A tryptophan on a β-strand was the landmark of this site on GrlR, a type III secretion negative regulator from Roseovarius. The binder was an antibody Fv. Every structure and outcome here came from computation, and no affinity was measured.

Target, possibly one domain of the protein: MSHKTDGTYTVQFKSAQDWGAGVITLKDLQLTGGDSGYIFTGSFREVGSRLAGTVKVEQHVAGYPSIFGHSVGQVFDLDLDGQFDGDVVLFNGHVRGQDHLEIQIQLSRAKPLAAE

Starting Fv: VH: EVQLQESGPSLVKPSQTLSLTCSVTGDSNIFDFTSWIRKFPGNKLEYMGYISNDGNTFYHPSLKSRISITRDTSKNQYYLQLNSVTTEDTATYYCARRLLFYWGQGTSVTVSS VL: DIVLTQSPATLSVTPGDSVSLSCRASQSILVFLHWYQQKSHESPRLLIKYASELESGIPSRFSGSGSGTDFTLSINSVETEDFGMYFCQQGINRRITFGGGTKLEIK

Predicted complex (target, then binder):
């Protein structure tokens, strides 16, 4: 079964002090992906016209820095609330249990390679 | 539509402070990091650092002792200060937004006695 | 820092030739590699973002490919206005780095 959000996305995200980038896939509102140092897994549900959910963030490269610096461990959860803005999905959220550690996320649908 | 324009002196003496201004119009984006980049003679580009819309800064470690990036959000202006310059700081200086997707025209600075 | 190595340093071609420019990263940057053109006395012009996405307004003879550590910018049938410098730039994290550039010049 296909959801309108199914696909591969580039992700850009920022905290108050830093930013990062990664790649994710959405399938039936299930998120998988990562960046250079972390694996992302999560799930979302529709709440009206918005998406609400959680993403687990797990370090896969020892010592790789987080955009939250030393305020987080090797594994943590994000609570996220997202909305559609044209061709992108915008999320706001925070580290679960540490509401002051805020994050903003933009998902952009990946485009196929141009033909030669 | 974003427009960026660098301004400041074209000639600075060694040991002085280089001060540049980036004037920005038309930009409204949640990733509003204003970056400074310089291009040395010989076409080498160096990322110097940024200031976020929240006022948080990042400086390249090689410059951290000499660099300051500040802002005046009411004027939508962003400032670079580089202290204790030498002839090795001679370069064209650019500001950029949208994670370097939008660049200003650049301003050429020569450090010479 | 993530080192980007561009090759060749100089590429001499005749208009109409098709060319490929290489950029290699010292560690994986996924798809967070961007390509710029810079002509004399101009600021860098974005050509390709995210390894393969052609920027609006850029001619379709430009294309990009690659992921991870090996990236290629291709120009199909070089035109006279294409001569100049080409830079790759990684944006996977805040310690942004650039390649050393490839000069595309008329043979």
């Amino acid at each position: 079964m296909s959801h309108k959000t199914d696909g591969t996305y580039t992700v850009q995200f920022k905290s108050a002090q830093d930013w990062g980038a990664g790649v994710i896939t959405l399938k039936d509102l299930q998120l998988t992906g990562g960046d250079s140092g972390y694996i992302f897994t999560g799930s979302f549900r529709e709440v009206g016209s918005r998406l609400a959910g959680t993403v687990k963030v797990e370090q896969h490269v020892a010592g790789y820095p987080s955009i939250f610096g030393h305020s987080v461990g090797q594994v943590f959860d994000l609570d996220l609330d997202g909305q559609f803005d044209g061709d992108v999905v915008l999320f706001n959220g925070h580290v679960r249990g540490q509401d002051h550690l805020e994050i903003q996320i933009q998902l952009s649908r990946a485009k196929p390679l141009a033909a030669e | 539509e974003v427009q960026l324009q660098e301004s400041g002196p074209s000639l600075v003496k060694p040991s002085q402070t280089l001060s540049l201004t980036c004037s920005v119009t038309g930009d409204s984006n949640i990733f509003d990091f204003t970056s400074w980049i310089r291009k040395f003679p010989g076409n080498k580009l160096e990322y110097m650092g940024y200031i976020s819309n929240d006022g948080n800064t990042f400086y390249h470690p090689s410059l951290k002792s000499r660099i300051s990036i500040t802002r005046d959000t009411s004027k939508n202006q962003y400032y670079l200060q580089l202290n204790s310059v030498t002839t090795e700081d001679t370069a064209t200086y650019y500001c950029a937004r949208r994670l370097l997707f939008y660049w200003g025209q650049g301003t050429s600075v020569t450090v010479s006695s | 820092d993530i080192v980007l190595t561009q090759s060749p340093a100089t590429l001499s071609v005749t208009p109409g030739d098709s060319v490929s420019l290489s950029c290699r990263a010292s560690q994986s940057i996924l798809v967070f590699l961007h390509w710029y053109q810079q002509k004399s006395h101009e600021s860098p012009r974005l050509l390709i973002k995210y390894a393969s996405e052609l920027e609006s307004g850029i001619p379709s003879r430009f294309s990009g490919s690659g992921s991870g550590t090996d990236f290629t910018l291709s120009i199909n049938s070089v035109e006279t206005e294409d001569f100049g410098m080409y830079f790759c730039q990684q944006g996977i994290n805040r310690r942004i780095t650039f390649g050393g550039g490839t000069k595309l010049e008329i043979k």

Numbering is sequential along each chain. Binder residues are marked VH or VL, and unmarked residues belong to the target. At the start, Trp19 was surrounded by VH Phe33, VH Tyr50, VH Leu99, VL Arg94 and VL Ile96. Each trial mutated the best design so far, the incumbent.

In trial 1, VH phenylalanine 31 to aspartate with VH serine 52 to tryptophan left a much weaker predicted binder. VH Phe31 had covered Gln12, Phe13, Lys14 and Gln106, while VH Ser52 only grazed Ala16. The variant could not be placed reliably. Trading a broad ring for a small charged group probably cost packing, though the bulky tryptophan may also have interfered.

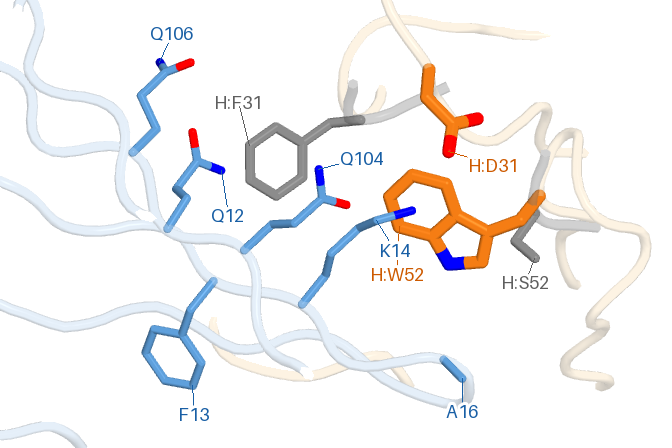
VH phenylalanine 31 to aspartate and VH serine 52 to tryptophan, overlaid on the earlier pose near Gln12, Phe13, Lys14 and Ala16, with old side chains gray, new ones orange and target residues blue. Throughout, dashed lines are the polar contacts of just the one model drawn; some don't hold up in repeat predictions, and the text doesn't count them.

Trial 2 combined VH leucine 99 to tyrosine and VL serine 52 to proline: a worse binder, as modelled. VH Leu99 had rested against Trp19, and VL Ser52 had brushed Lys111 and Leu113. No dependable pose emerged. Tyrosine may have crowded the indole, or proline may have strained CDR-L2.

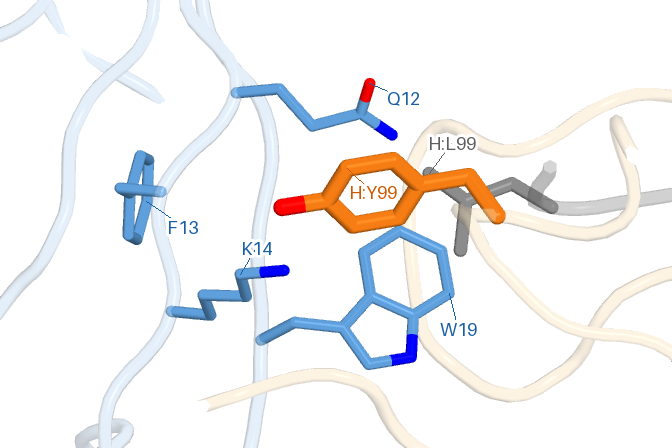
VH leucine 99 to tyrosine beside Gln12, Phe13, Lys14 and Trp19.

Trial 3 introduced VL serine 52 to methionine and VL glycine 91 to tryptophan; the Fv was now expected to bind less readily. VL Gly91 had lain just within reach of Trp19 and Ala21, possibly with too little room for a large ring. The pose was uncertain, and the methionine's share unknown.

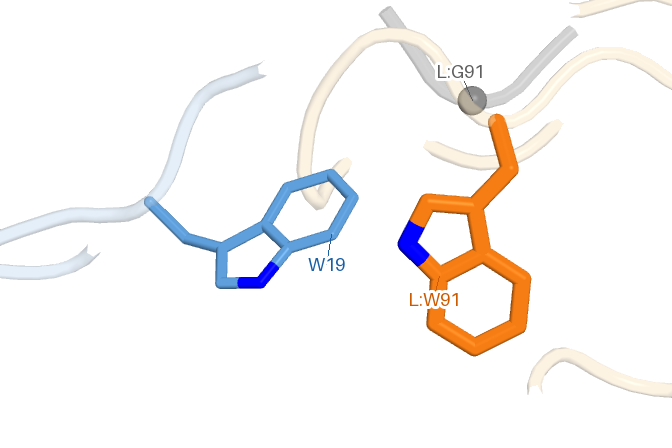
VL glycine 91 to tryptophan beside Trp19.

In trial 4, VH leucine 99 to methionine with VL arginine 94 to glycine was a step backward in predicted binding. Both original residues had touched Trp19, and the arginine had also formed a salt bridge with Asp18 and a hydrogen bond to the Gln17 backbone. Glycine can supply neither side-chain interaction, a plausible reason why no reliable pose was found.

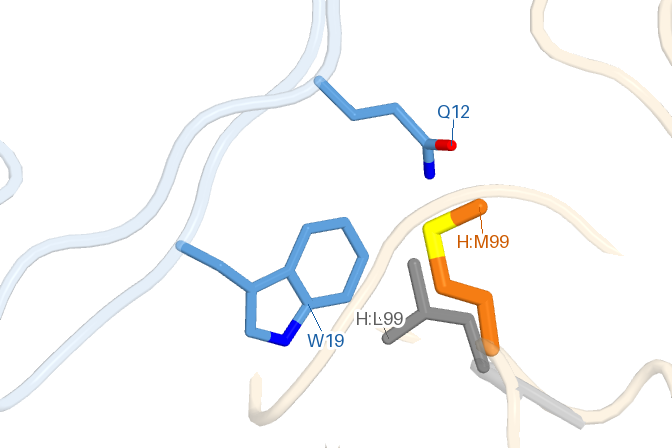
VH leucine 99 to methionine, overlaid on the earlier pose near Gln12 and Trp19.

For trial 5, carrying VH serine 52 to asparagine and VL phenylalanine 32 to valine, the computed association was favored over the incumbent's. The asparagine still only skimmed Ala16. The valine kept Ala21 but gave up the ring's contacts with Thr10, Gly22 and Val23. Elsewhere, VH Asn53 gained a hydrogen bond to Lys14, and VL Glu53 lost its salt bridge with Lys111. These contacts did not clearly explain the gain. Both mutations were carried forward.

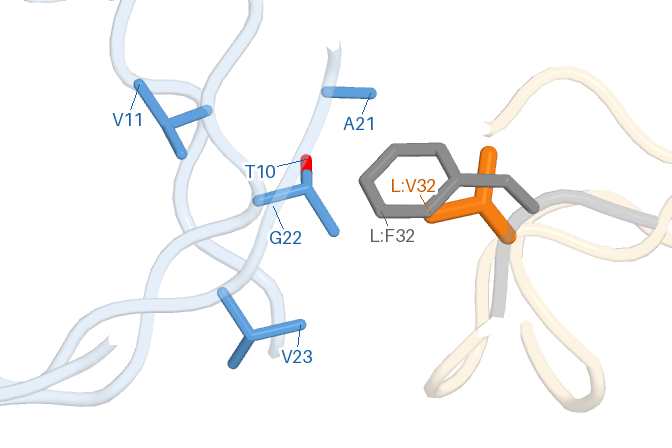
VL phenylalanine 32 to valine facing Thr10, Ala21, Gly22 and Val23.

According to the prediction, the trial 6 variant, VH tyrosine 50 to aspartate with VL arginine 94 to tyrosine, bound far worse than the incumbent. Its placement was unresolved. The pair removed a ring from Trp19 and the positive partner of Asp18, while adding a negative charge that Asp18 might repel.

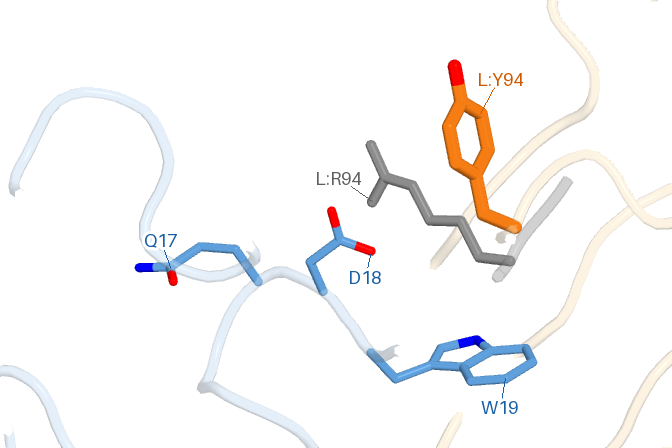
VL arginine 94 to tyrosine, overlaid on the earlier pose near Gln17, Asp18 and Trp19.

In trial 7, VH asparagine 53 to aspartate with VH asparagine 56 to tyrosine gave a stronger predicted binder. The aspartate turned a hydrogen bond with Lys14 into a salt bridge. The tyrosine lay against Gln17, giving up the asparagine's bond to the Ala16 backbone, which VH Asn52 took over. VH Tyr50 replaced VL Arg94 in bonding to the Gln17 backbone, and VL Asn93 gained a hydrogen bond to Tyr64. Charge pairing and added ring packing may both have helped. This became the incumbent.

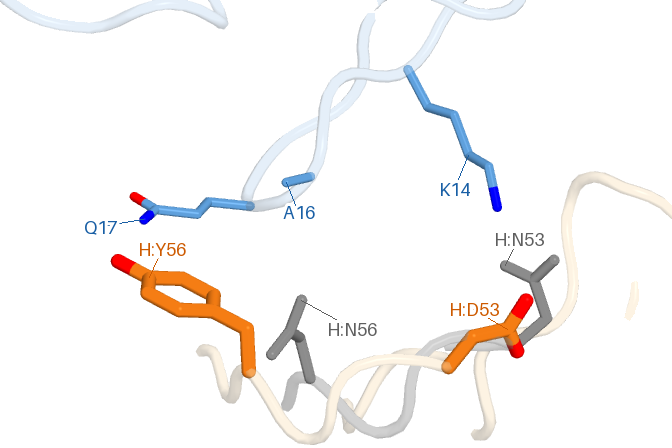
VH asparagine 53 to aspartate and VH asparagine 56 to tyrosine beside Lys14, Ala16 and Gln17.

Trial 8 paired VL valine 32 to methionine with VL tyrosine 50 to phenylalanine: a better binder by computation. Methionine reached beyond Ala21 to Thr10 and Gly22, suggesting that a long, flexible chain suited this patch of small residues. Phenylalanine stayed against Thr10 and Gln12 but lost the hydroxyl's bond to Gln12. At Lys14, a salt bridge from VH Asp32 replaced a hydrogen bond from the VH Ile30 backbone. Both mutations were kept.

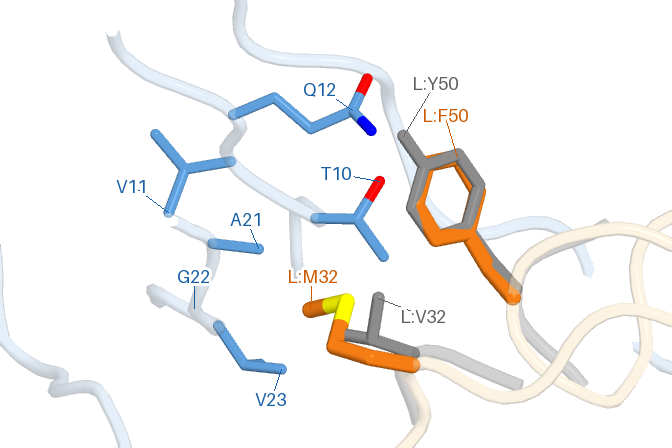
VL valine 32 to methionine and VL tyrosine 50 to phenylalanine over Thr10, Gln12, Ala21 and Gly22.

Trial 9 introduced VL methionine 32 to phenylalanine and VL asparagine 93 to threonine; the Fv was expected to bind much less readily. No trustworthy pose remained. The rigid ring may have fitted Thr10, Ala21 and Gly22 less well, and the shorter threonine may have missed Tyr64.

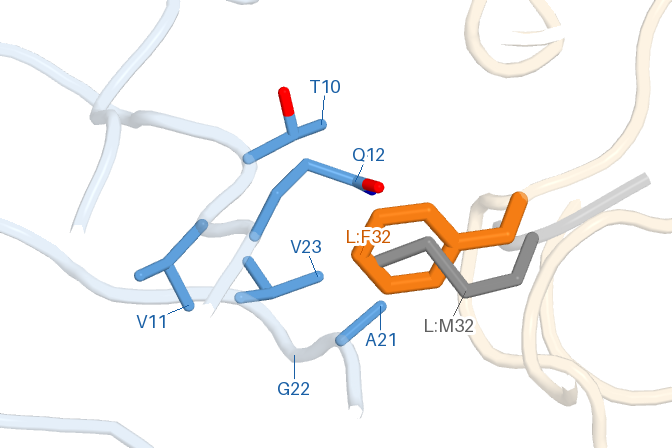
VL methionine 32 to phenylalanine near Thr10, Ala21, Gly22 and Val23.

In trial 10, VL phenylalanine 50 to tyrosine with VL isoleucine 92 to glutamate was a large step backward in predicted binding. Where isoleucine had made only glancing contacts, glutamate met Ala21 and hydrogen-bonded to the side chain and backbone of Ser36. The pose shifted, and the tyrosine exchanged Gln12 for Val23. VH Ile30 left Gln104, and VH Asp32 and VH Phe33 left Lys14. New contacts, including a VH Asp54 salt bridge with Lys14, apparently did not compensate.

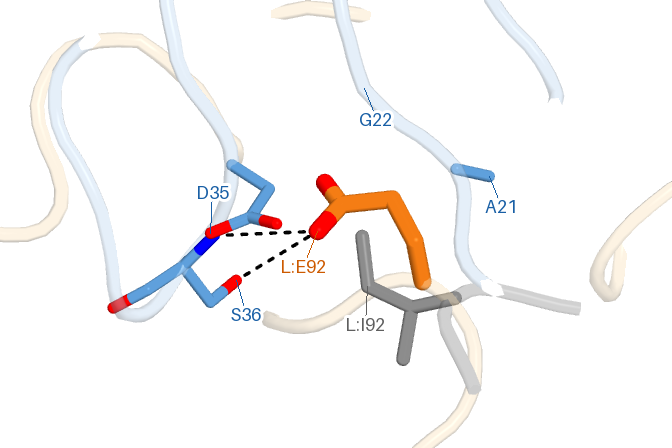
VL isoleucine 92 to glutamate beside Ala21, Gly22, Asp35 and Ser36.

For trial 11, carrying VH tyrosine 56 to phenylalanine and VL serine 52 to alanine, the modelled association was disfavored relative to the incumbent's. The ring still covered Ala16 and Gln17, and the alanine merely grazed Lys111. Elsewhere, VL Asn93 lost Tyr64, and Lys14 went back from VH Asp32 to the VH Ile30 backbone. Those losses may have mattered, but the local contacts did not explain them.

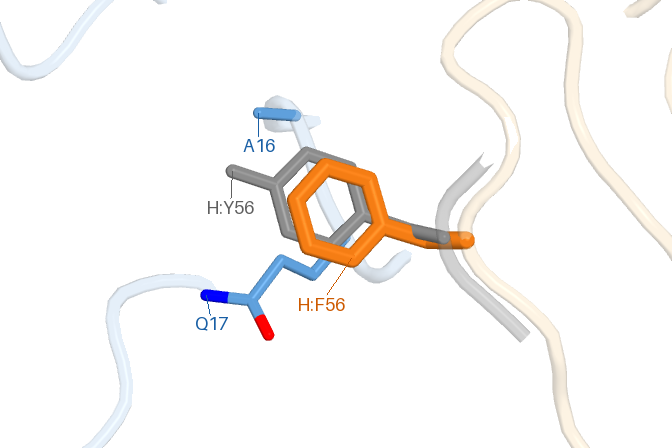
VH tyrosine 56 to phenylalanine against Ala16 and Gln17.

According to the prediction, the trial 12 variant, VH leucine 99 to isoleucine with VL methionine 32 to phenylalanine, bound far worse than the incumbent. Isoleucine kept Trp19 but lost the contact leucine had by then made with Gln12, perhaps because it branches nearer the backbone. Phenylalanine touched the same residues as methionine. VH Ile30 left Gln104, and its backbone again replaced VH Asp32 at Lys14.

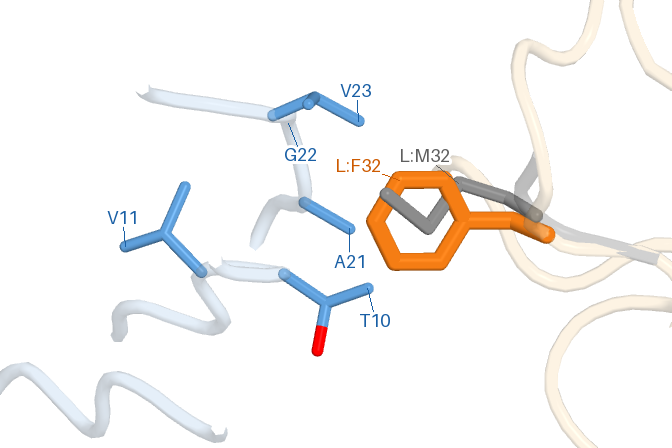
VL methionine 32 to phenylalanine over Thr10, Ala21 and Gly22.

In trial 13, VH asparagine 29 to serine with VL asparagine 93 to serine left a much weaker predicted binder, with no settled pose. VH Asn29 had made no consistent target contact, so suspicion fell on the VL Asn93 bond to Tyr64, although a change in the shape of CDR-H1 could not be excluded.

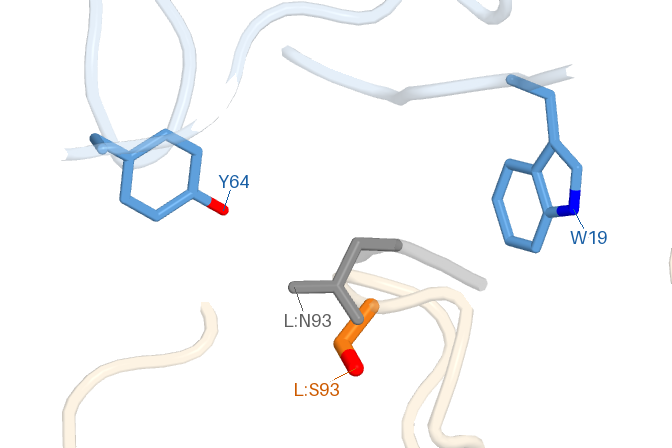
VL asparagine 93 to serine, overlaid on the earlier pose near Trp19 and Tyr64.

Trial 14 combined VH tyrosine 56 to asparagine and VL glycine 91 to serine: a far worse binder, as computed. Asparagine regained its bond to the Ala16 backbone but surrendered the ring packing. Serine, like glycine, scarcely reached Trp19 and Ala21. VH Asp32 lost Lys14, VH Tyr50 lost the Gln17 backbone, and VL Phe50 lost Gln12. New backbone bonds from VH Ile30 to Lys14 and VL Ser28 to Ser36 seemed a poor exchange.

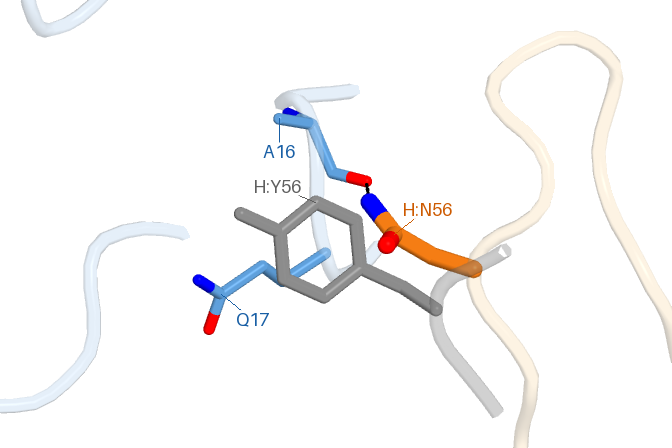
VH tyrosine 56 to asparagine beside Ala16 and Gln17.

Trial 15 introduced VH phenylalanine 33 to leucine and VH tyrosine 56 to serine; the Fv was expected to bind much less readily. The first ring had spanned Lys14, Asp18 and Trp19, and the second Ala16 and Gln17. Shrinking both probably left this loop of the target poorly supported, and the complex could not be modelled with confidence.

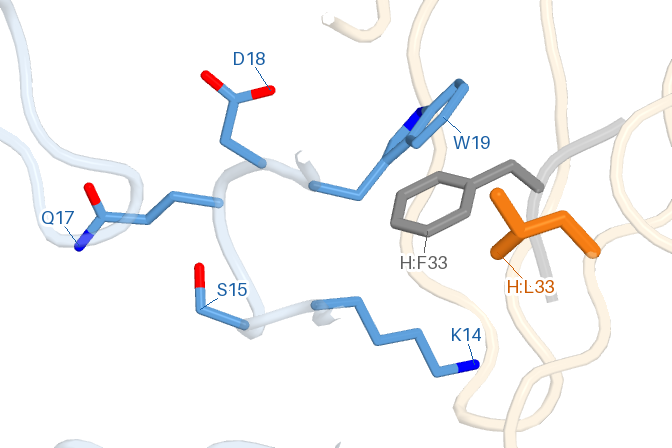
VH phenylalanine 33 to leucine near Lys14, Asp18 and Trp19.

The design from trial 8 was the best overall, with a confidently modelled interface and far better predicted binding than the start. It carried VH Asn52, VH Asp53, VH Tyr56, VL Met32 and VL Phe50.

Final Fv: VH: EVQLQESGPSLVKPSQTLSLTCSVTGDSNIFDFTSWIRKFPGNKLEYMGYINDDGYTFYHPSLKSRISITRDTSKNQYYLQLNSVTTEDTATYYCARRLLFYWGQGTSVTVSS VL: DIVLTQSPATLSVTPGDSVSLSCRASQSILVMLHWYQQKSHESPRLLIKFASELESGIPSRFSGSGSGTDFTLSINSVETEDFGMYFCQQGINRRITFGGGTKLEIK

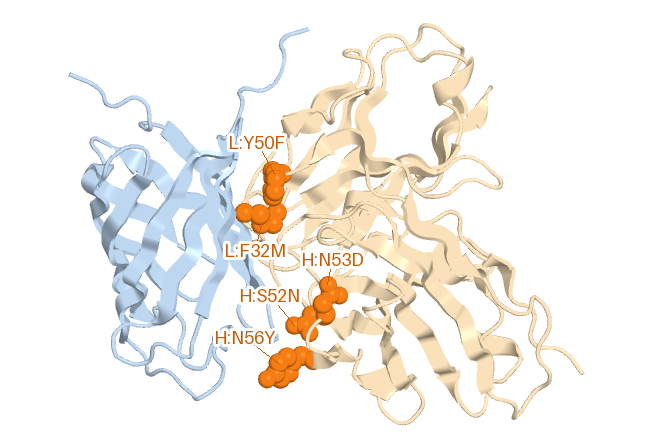
The final complex, with the target pale blue, the binder pale orange and side chains that differ from the start as orange spheres.

Mutations always came in pairs, so preferences at single positions remained inferences. The predictions favored enclosing Trp19 with aromatic VH Phe33 and VH Tyr50, aliphatic VH Leu99 and VL Ile96, and VL Arg94, whose charge also paired with Asp18. They favored an acidic partner for Lys14, supplied in the final model by VH Asp32. Rings suited the flanking surfaces: VH Phe31 across Gln12 to Lys14, VH Tyr56 on Ala16 and Gln17, and VL Phe50 on Thr10 and Gln12. Flexible VL Met32 suited Thr10, Ala21 and Gly22, while VH Asn52 and VL Asn93 offered hydrogen bonds to the Ala16 backbone and Tyr64.

The predictions disfavored variants that shrank those rings, replaced VH Leu99 or VL Arg94, shortened VL Asn93, enlarged VL Gly91 or restored phenylalanine at VL 32. New hydrogen bonds were no sure gain when they came with a shifted pose or lost packing.